Fitting a minibinder to a DinB-like protein

How can a small helical binder cover a surface where greasy and charged side chains lie side by side? Burying isoleucines and aromatic rings is generally favorable, but a charge taken out of water needs a partner. This site, on a DinB-like domain-containing protein from an unclassified Paenibacillus, mixes both kinds of chemistry across a largely helical face.

Target sequence: MNDISTVLDEFESASKWARSLDVAGHAWNRPIAEGKATIAGIVSHLLNWDRYLIIYTIPSVLKGEDILFPEFNAFNLSAYEYAESGVKQERLLAEFADTRMELCALLRSIGEADLLRAVSVNGASHCPHTGSPYSLLYVMGEFVDHDRHHQKQIELAASARSVSS

Starting binder, 68 residues: SLEKYGLTKPDRVRIKQDFEFLKRFLKRGVPFEKVLSILASLAKSSGEDGEKILEAVKEEGKEYEKSN

The two are predicted to dock like this:
């Protein structure tokens, strides 16, 4: 398990990544693959999960409660709707970058005991893939991996030429 | 109701998202005022649009409390 500062530094790094991102308009709203989200949709759902962590997850953990996440696909539909609403790339990227910094400030204010306390996630005490006991810190490490996955998707999609150009 | 705040489509979609988060917190027993203070912090990152969003969410939440 990575230490607290390593996980939080990596999680925070997505803010700087987003601030440096500049995607051509033809790529921003194009699905990254057939049947998949657009780059805008991916950024929007990262933002929406960060908002959920700030508003719901962290307050619950600090009260000694467990973590309850909504069903992934249903939760993400509203994020895709926001991405399709006409929100500009600059606004969406700034919202994500600022929200990530606020979330990281909040996480860094949490004491080690609360970050490492054993919790359940949707009733499970251990990750079914690794067997590791869940904690808020462990869950944040999963979000880092989720970020890395999507950053690679976005960077690949942003470098692809449009068919019409 | 949302049109009375002069909101664009992105802002209206954001308000729907924020209201759904509010409902989840109320179901869990989080005090309404505490949810609004958290949302106020997030709205500052959206600048002027964020303030409109927060005010609309506050009004919808008050109407929700009256109905429930």
């Amino acid at each position: 398990m990575n230490d607290i500062s390593t996980v939080l530094d990596e999680f925070e790094s997505a803010s700087k990544w987003a601030r440096s991102l500049d995607v051509a308009g033809h790529a921003w709203n194009r699905p990254i693959a057939e049947g998949k989200a657009t780059i805008a949709g991916i950024v929007s759902h990262l933002l929406n999960w960060d908002r959920y962590l700030i508003i719901y997850t962290i307050p619950s953990v600090l009260k000694g409660e467990d973590i309850l996440f909504p069903e992934f696909n249903a939760f993400n539909l509203s994020a895709y709707e926001y991405a399709e609403s006409g929100v500009k790339q600059e606004r969406l990227l700034a919202e994500f970058a600022d929200t990530r910094m606020e979330l990281c400030a909040l996480l860094r204010s949490i004491g080690e005991a609360d970050l490492l306390r054993a919790v359940s996630v949707n009733g499970a005490s251990h990750c079914p893939h690794t067997g590791s006991p869940y904690s808020l810190l462990y869950v944040m490490g999963e979000f880092v991996d989720h970020d890395r996955h999507h950053q690679k998707q976005i960077e690949l999609a942003a470098s692809a030429r449009s068919v019409s150009s | 109701s949302l049109e009375k705040y002069g909101l664009t489509k992105p802002d209206r979609v954001r308000i729907k998202q924020d209201f759904e988060f509010l409902k989840r917190f109320l179901k869990r027993g989080v005090p309404f005022e505490k949810v609004l203070s958290i949302l106020a912090s997030l709205a500052k990152s959206s600048g002027e649009d964020g303030e409109k969003i927060l005010e609309a969410v506050k009004e919808e939440g008050k109407e929700y409390e009256k109905s429930n």

All structures and effects described here come from computation, and none has been measured in the laboratory. Every swap is in the binder, and each mutant is compared with the parent, the best design so far.

We begin with Leu42Ile in the binder's second helix, where leucine rests against target Arg51, Ile54 and Ile55. Predicted binding is essentially unchanged, and the parent stays. Isoleucine keeps only Ile55 and some contacts elsewhere lapse, while binder Phe25 reaches target Pro59, which may partly compensate.

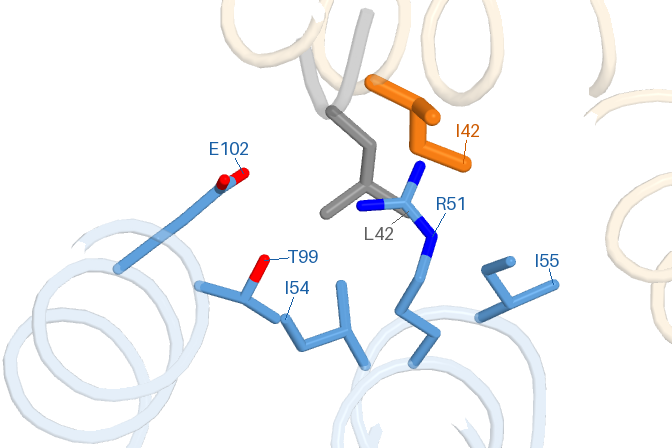
Leu42Ile near target Arg51, Ile54 and Ile55, with the old side chain gray, the new one orange and target residues blue. Here and below, any dashes link polar atoms that lie close in one sampled model; a bond that most other predictions lack is treated as absent in the text.

Ser46Ala, a turn further along, removes a hydroxyl that hydrogen bonds to target Glu95. Computed binding holds about level, so the swap is not kept. Alanine only grazes Glu95, suggesting that the hydrogen bond is worth little in competition with water.

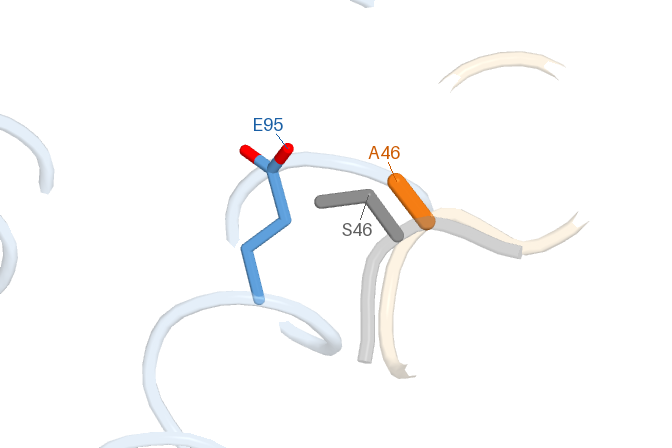
Ser46Ala beside target Glu95.

The next mutant pairs Pro10Tyr with Leu39Gln. The first-helix proline lies against target Ser85, Gly86 and Val87, while the leucine just brushes target Arg51 and Ile55. Predicted binding is much weaker, and no reliable complex emerges. Tyrosine may be too bulky, or glutamine may disturb the binder's own packing.

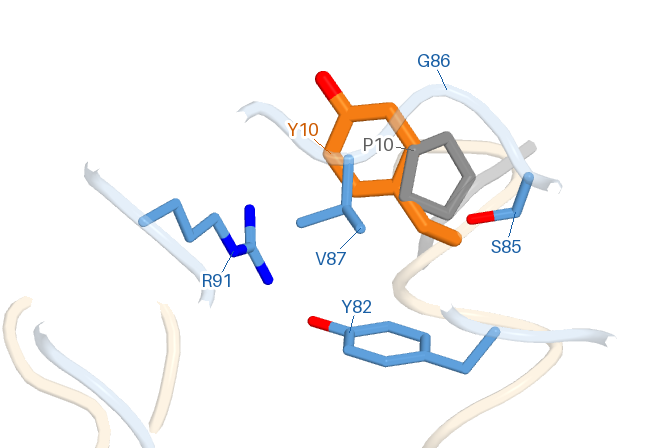
Pro10Tyr near target Ser85, Gly86 and Val87.

Arg14His comes with Leu39Met, at that same lightly touching leucine. The first-helix arginine forms a salt bridge with target Glu95 and leans on target Tyr82 and Arg51, despite the latter's like charge. The result is a large predicted loss, with the binder's placement uncertain. Short, mostly neutral histidine probably cannot replace the bridge, though methionine may contribute.

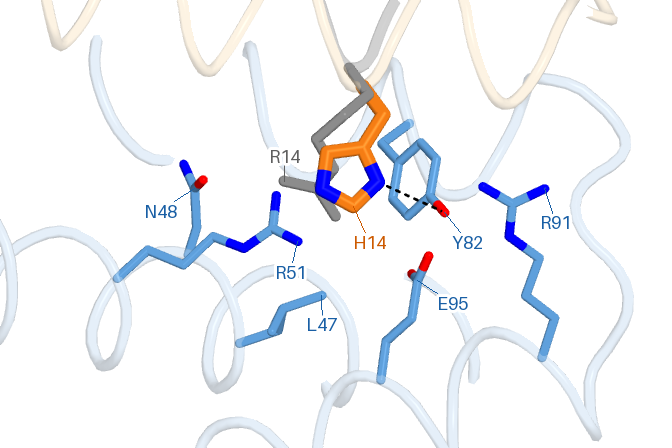
Arg14His among target Arg51, Tyr82 and Glu95.

Asp18Glu lengthens a first-helix side chain that pairs with target Arg51. Computed binding goes down, and there is no dependable structure to inspect. Since the charge is preserved, the likely lesson is geometric: an extra methylene can misplace a carboxylate.

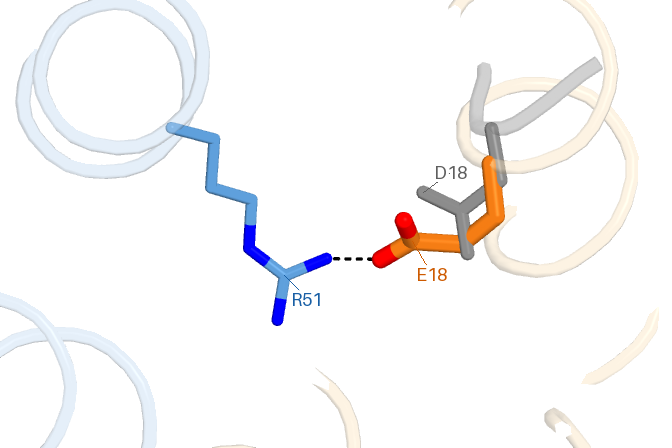
Asp18Glu beside target Arg51.

Now take Lys9Arg, Val13Glu, Arg14His and Ile38Phe together. On the target, the lysine touches Ser85, the valine Glu81, Tyr82 and Ser85, and the isoleucine Ile55, while the arginine bridges to Glu95. This mutant is predicted to bind far worse and cannot be placed reliably. A new acid near target Glu81 and the missing arginine are both plausible causes.

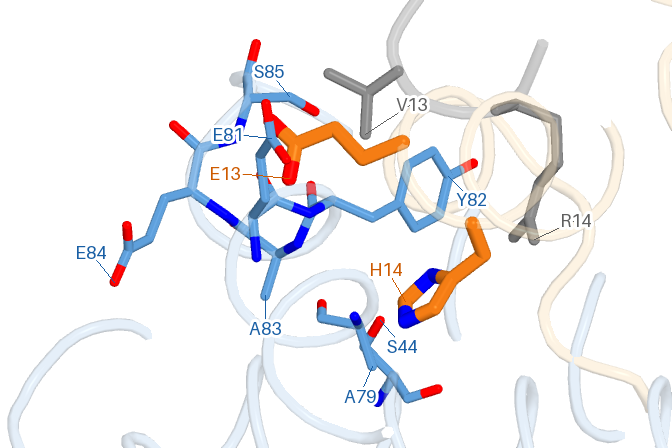
Arg14His and Val13Glu laid onto the parent's pose, near target Glu81, Tyr82 and Ser85.

Arg14Tyr changes only the residue that meets target Arg51, Tyr82 and Glu95. Predicted binding is weaker, with no well-defined arrangement. The arginine's reach and salt bridge apparently outweigh any repulsion from Arg51, and an aromatic ring seems a poor substitute.

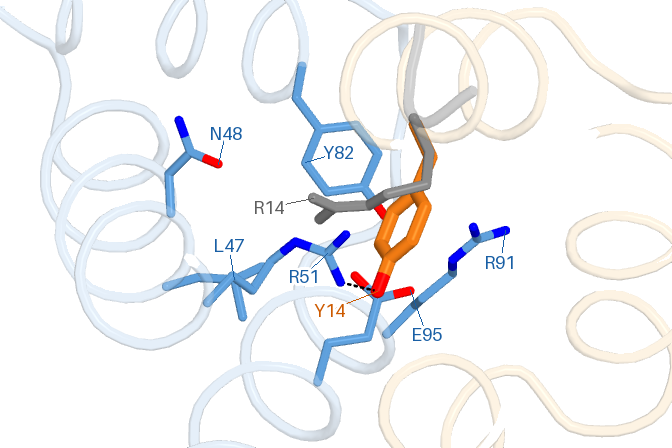
Arg14Tyr among target Arg51, Tyr82 and Glu95.

Val13Leu, Arg14Gln, Lys16Ile and Gln17Ile all fall in the first helix. The old residues supply, respectively, packing around target Tyr82, salt bridges to target Glu95 and Glu81, and a hydrogen bond to the backbone of target Ser78. Computed binding drops sharply. The new contacts are uncertain, but stripping away so much polar pairing is a likely cause.

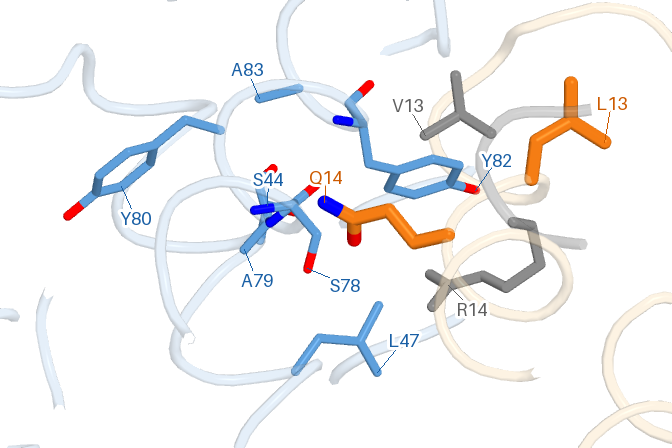
Arg14Gln and Val13Leu overlaid on the parent's pose, near target Ser78 and Tyr82.

Another mutant combines Arg14Asn, Phe25Met, Arg28Lys and Leu42Glu. Besides the bridge to target Glu95, this involves the phenylalanine on target Ile55 and Tyr56, binder Arg28's links to target Tyr56, Ser60 and Glu65, and the leucine on target Ile54 and Ile55. The predicted loss is large, and no convincing complex forms. Glutamate facing isoleucines could be costly, though the swaps cannot be separated.

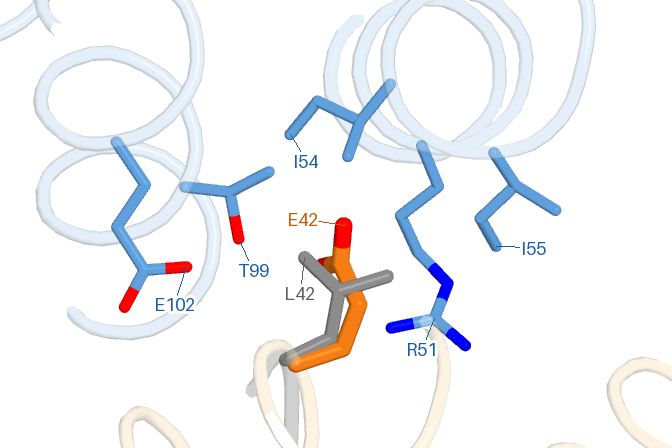
Leu42Glu set onto the parent's pose, near target Arg51, Ile54 and Ile55.

Phe25Ile exchanges the first-helix ring lying on target Ile55 and Tyr56 for a smaller, branched hydrocarbon. Computed binding goes up, and this becomes the parent. Isoleucine keeps Ile55 but gives up Tyr56, while binder Gln17 gains a further hydrogen bond to target Ser78. Less bulk may let the helix settle more comfortably.

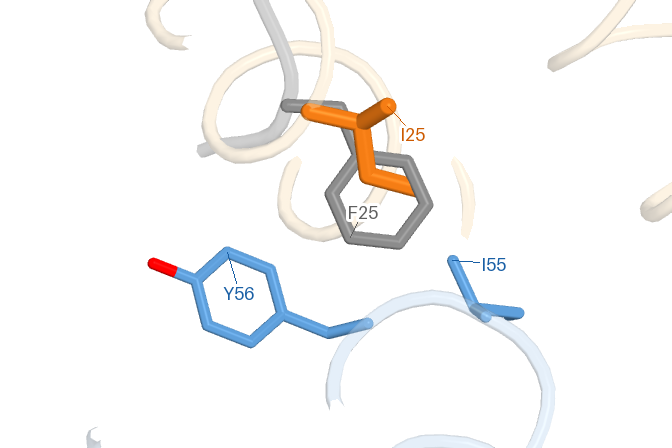
Phe25Ile beside target Ile55 and Tyr56.

On that background, Asp18Trp and Phe21Leu replace the partner of target Arg51 and a ring nestled among target Arg51, Tyr52, Ile55 and Phe75. Predicted binding is far weaker, leaving no trustworthy view of the contacts. Tryptophan cannot balance the arginine's charge, and leucine probably fills the ring's space less well.

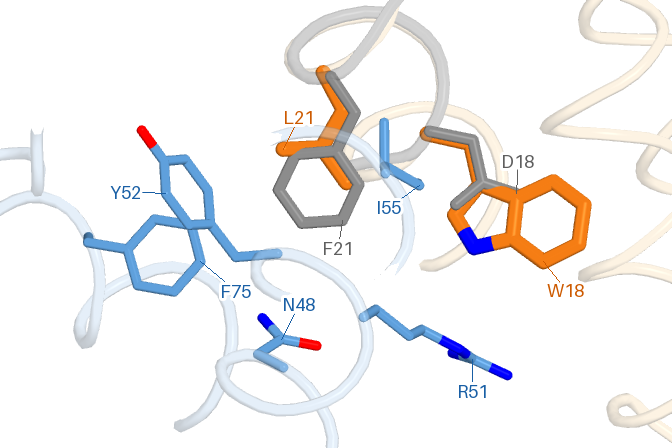
Phe21Leu and Asp18Trp near target Arg51, Tyr52, Ile55 and Phe75.

Consider next Pro10Val, Gln17Ser, Asp18Tyr and Leu42Lys. On the target, the proline touches Ser85 and Val87, the glutamine bonds to Ser78, the aspartate pairs with Arg51, and the leucine covers Arg51, Ile54 and Ile55. Computed binding falls steeply, and the docking is unresolved. Removing an acid while adding a base near Arg51 may be to blame.

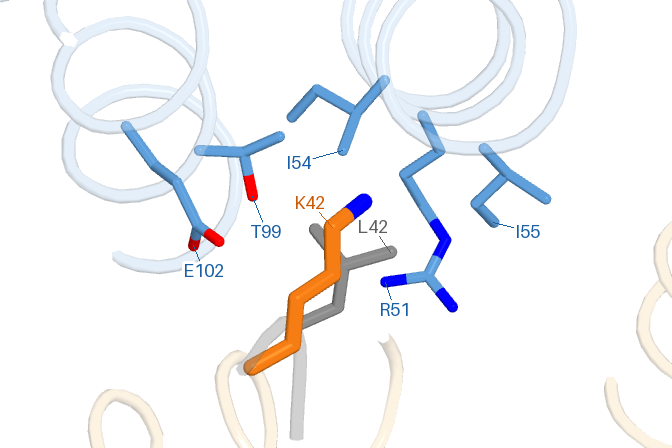
Leu42Lys laid onto the parent's pose, near target Arg51, Ile54 and Ile55.

Asp18Tyr and Leu42Tyr put phenol rings in place of the acid paired with target Arg51 and the leucine against target Ile54 and Ile55. This mutant is predicted to bind much worse, with no settled position on the target. The missing salt bridge, crowding, or both could account for it.

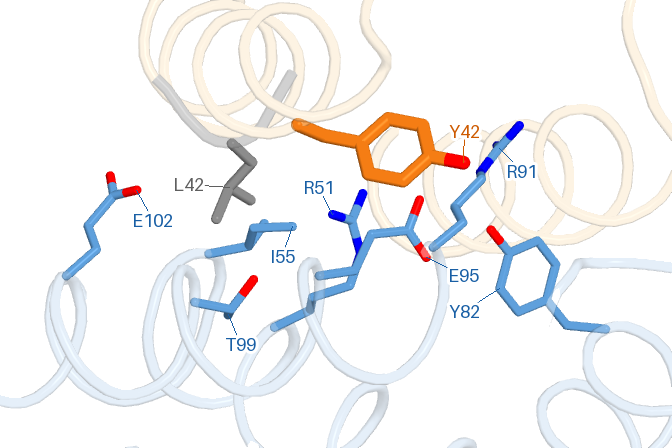
Leu42Tyr overlaid on the parent's pose, near target Arg51, Ile55 and Thr99.

Ser46Leu and Asp49Gln replace the serine bonded to target Glu95 and a third-helix aspartate paired with target Arg91. Predicted binding is much stronger, and both swaps pass into the parent. Leucine lies against Arg91 and Glu95, glutamine makes no lasting target contact, and binder Arg24 gains contact with target Tyr52. Long charged side chains have hydrocarbon stems, and covering these may explain the gain, although neither swap is tested alone.

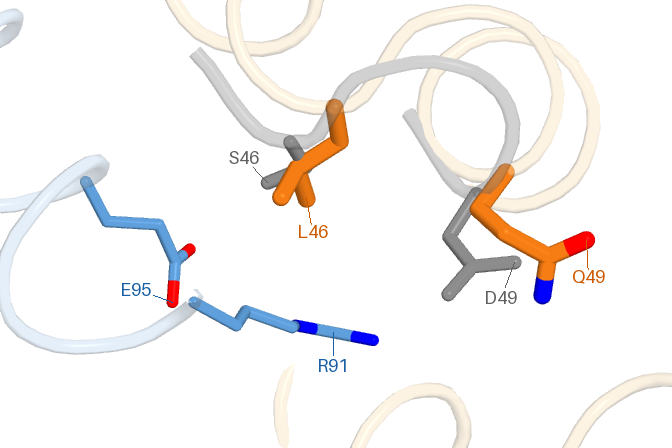
Ser46Leu and Asp49Gln beside target Arg91 and Glu95.

Pro10Ala, Val13Ile, Ser41Arg and Glu55Ala span the binder's helices. On the target, the proline touches Ser85 and Val87, the valine touches Glu81 and Tyr82, and the serine hydrogen bonds to Glu102; binder Glu55 has no steady partner there. The mutant is predicted to bind more tightly and becomes the parent. Binder Ala10 meets target Tyr82 and Val87, Ile13 keeps valine's partners, Arg41 forms a salt bridge with target Glu102, and Ala55 stays uninvolved. Binder Arg28 also gains contacts with the target loop at Glu65, Asp66 and Leu68. The new bridge and loop contacts may outweigh binder Lys16 and Ile25 letting go of target Glu81 and Ile55, but no single swap can take the credit.

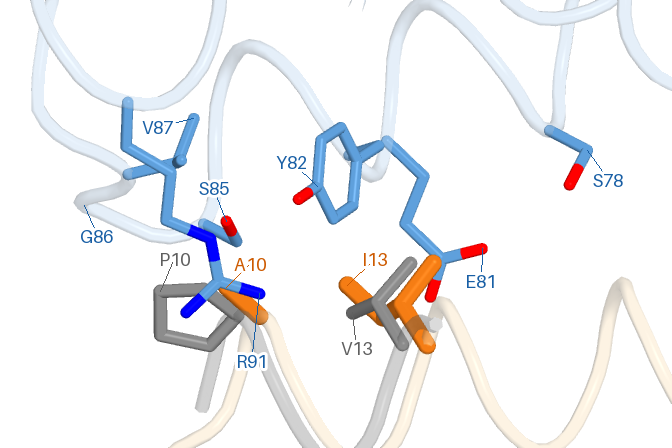
Pro10Ala and Val13Ile near target Glu81, Tyr82, Ser85 and Val87.

Arg24Met removes the charge from a first-helix residue lying across target Tyr52 and Tyr56. Computed binding goes down a long way. Methionine touches the same tyrosines, so those contacts alone do not explain the result. Aromatic rings may favor arginine's flat, positive tip. Binder Arg28 also loses part of its hold on the loop and approaches the like charge of target Lys63, which may add to the cost.

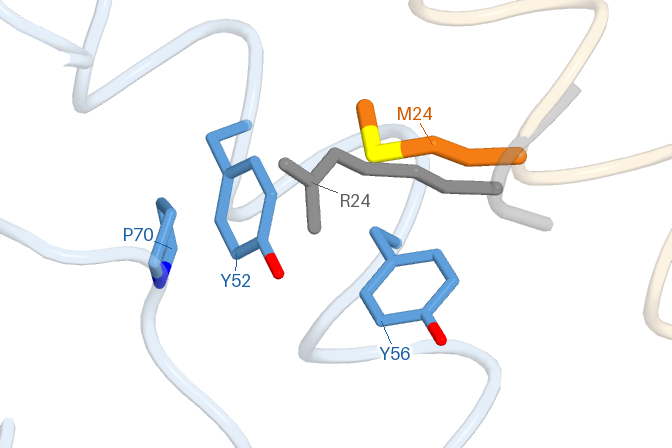
Arg24Met beside target Tyr52, Tyr56 and Pro70.

Ile38Leu and Leu42Ile exchange isomers in the second helix. Both old residues touch target Ile55, and the leucine also meets target Ile54 and Glu102. A large predicted loss follows. Binder Leu38 keeps its partner, but Ile42 has no stable hold on the target, and binder Arg28 loosens from the loop. Since Leu42Ile alone is neutral in the starting design, the cost probably reflects the companion swap or the changed background.

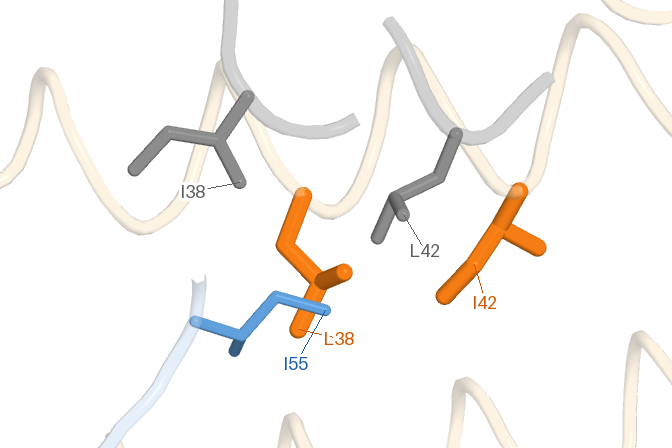
Leu42Ile and Ile38Leu near target Ile55, with the parent laid onto the mutant's pose.

Gln17His and Phe21Asn alter the glutamine bonded to target Ser78 and the ring among target Arg51, Tyr52, Ile55 and Phe75. Predicted binding is much weaker. Histidine finds hydrogen bonds to target Asn48 and the Phe75 backbone, but asparagine retains only Tyr52 and Phe75, and binder Ile38 leaves target Ile55. Uncovering that hydrophobic patch probably costs more than the new bonds repay.

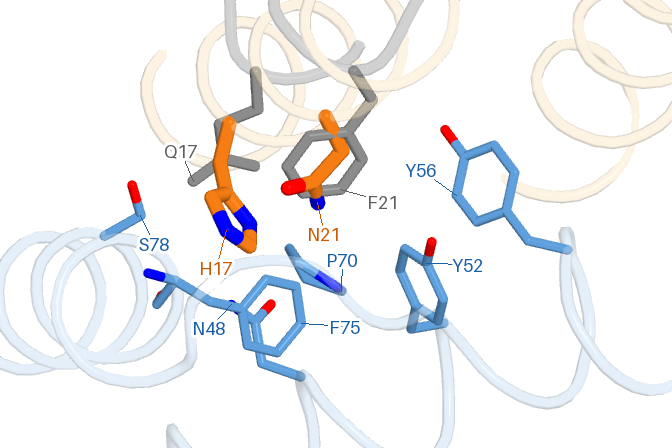
Phe21Asn and Gln17His near target Asn48, Tyr52, Phe75 and Ser78, with the parent laid onto the mutant's pose.

The best design overall carries Pro10Ala, Val13Ile, Phe25Ile, Ser41Arg, Ser46Leu, Asp49Gln and Glu55Ala. It is predicted to bind far better than the start, through a confidently modelled interface.

Final sequence: SLEKYGLTKADRIRIKQDFEFLKRILKRGVPFEKVLSILARLAKSLGEQGEKILAAVKEEGKEYEKSN

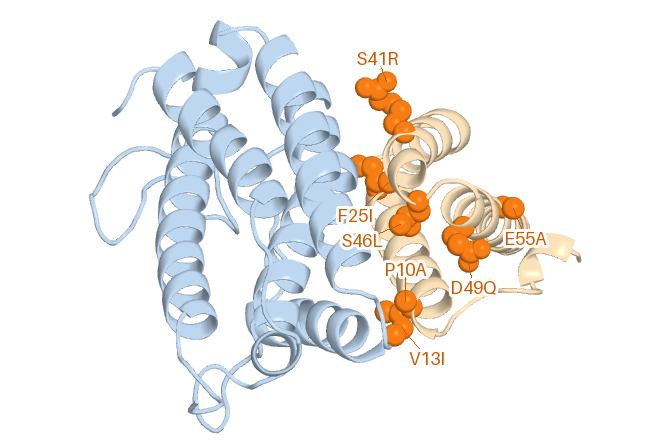
The final complex, with the target pale blue, the binder pale orange and side chains that differ from the start as orange spheres.

What, then, does this target want? The predictions favor hydrophobic cover around target Ile55, supplied by a ring at binder position 21 and by binder Ile38 and Leu42, with isoleucine preferred to phenylalanine at nearby position 25. They also favor well-placed polar partners: binder Arg14 for target Glu95, binder Asp18 for target Arg51, and binder Arg24 over target Tyr52 and Tyr56. Binder Gln17 and Arg28 add hydrogen bonds in the model, though neither is varied alone. Binder Leu46 against target Arg91 and Glu95, and binder Arg41 opposite target Glu102, belong to favorable combinations whose parts remain unseparated.

The predictions argue against replacing binder Arg14 or Arg24, and against lengthening Asp18 even with its charge intact. On the less direct evidence of combined swaps, they also favor keeping the ring at binder position 21 and avoiding charged or bulky aromatic side chains at position 42.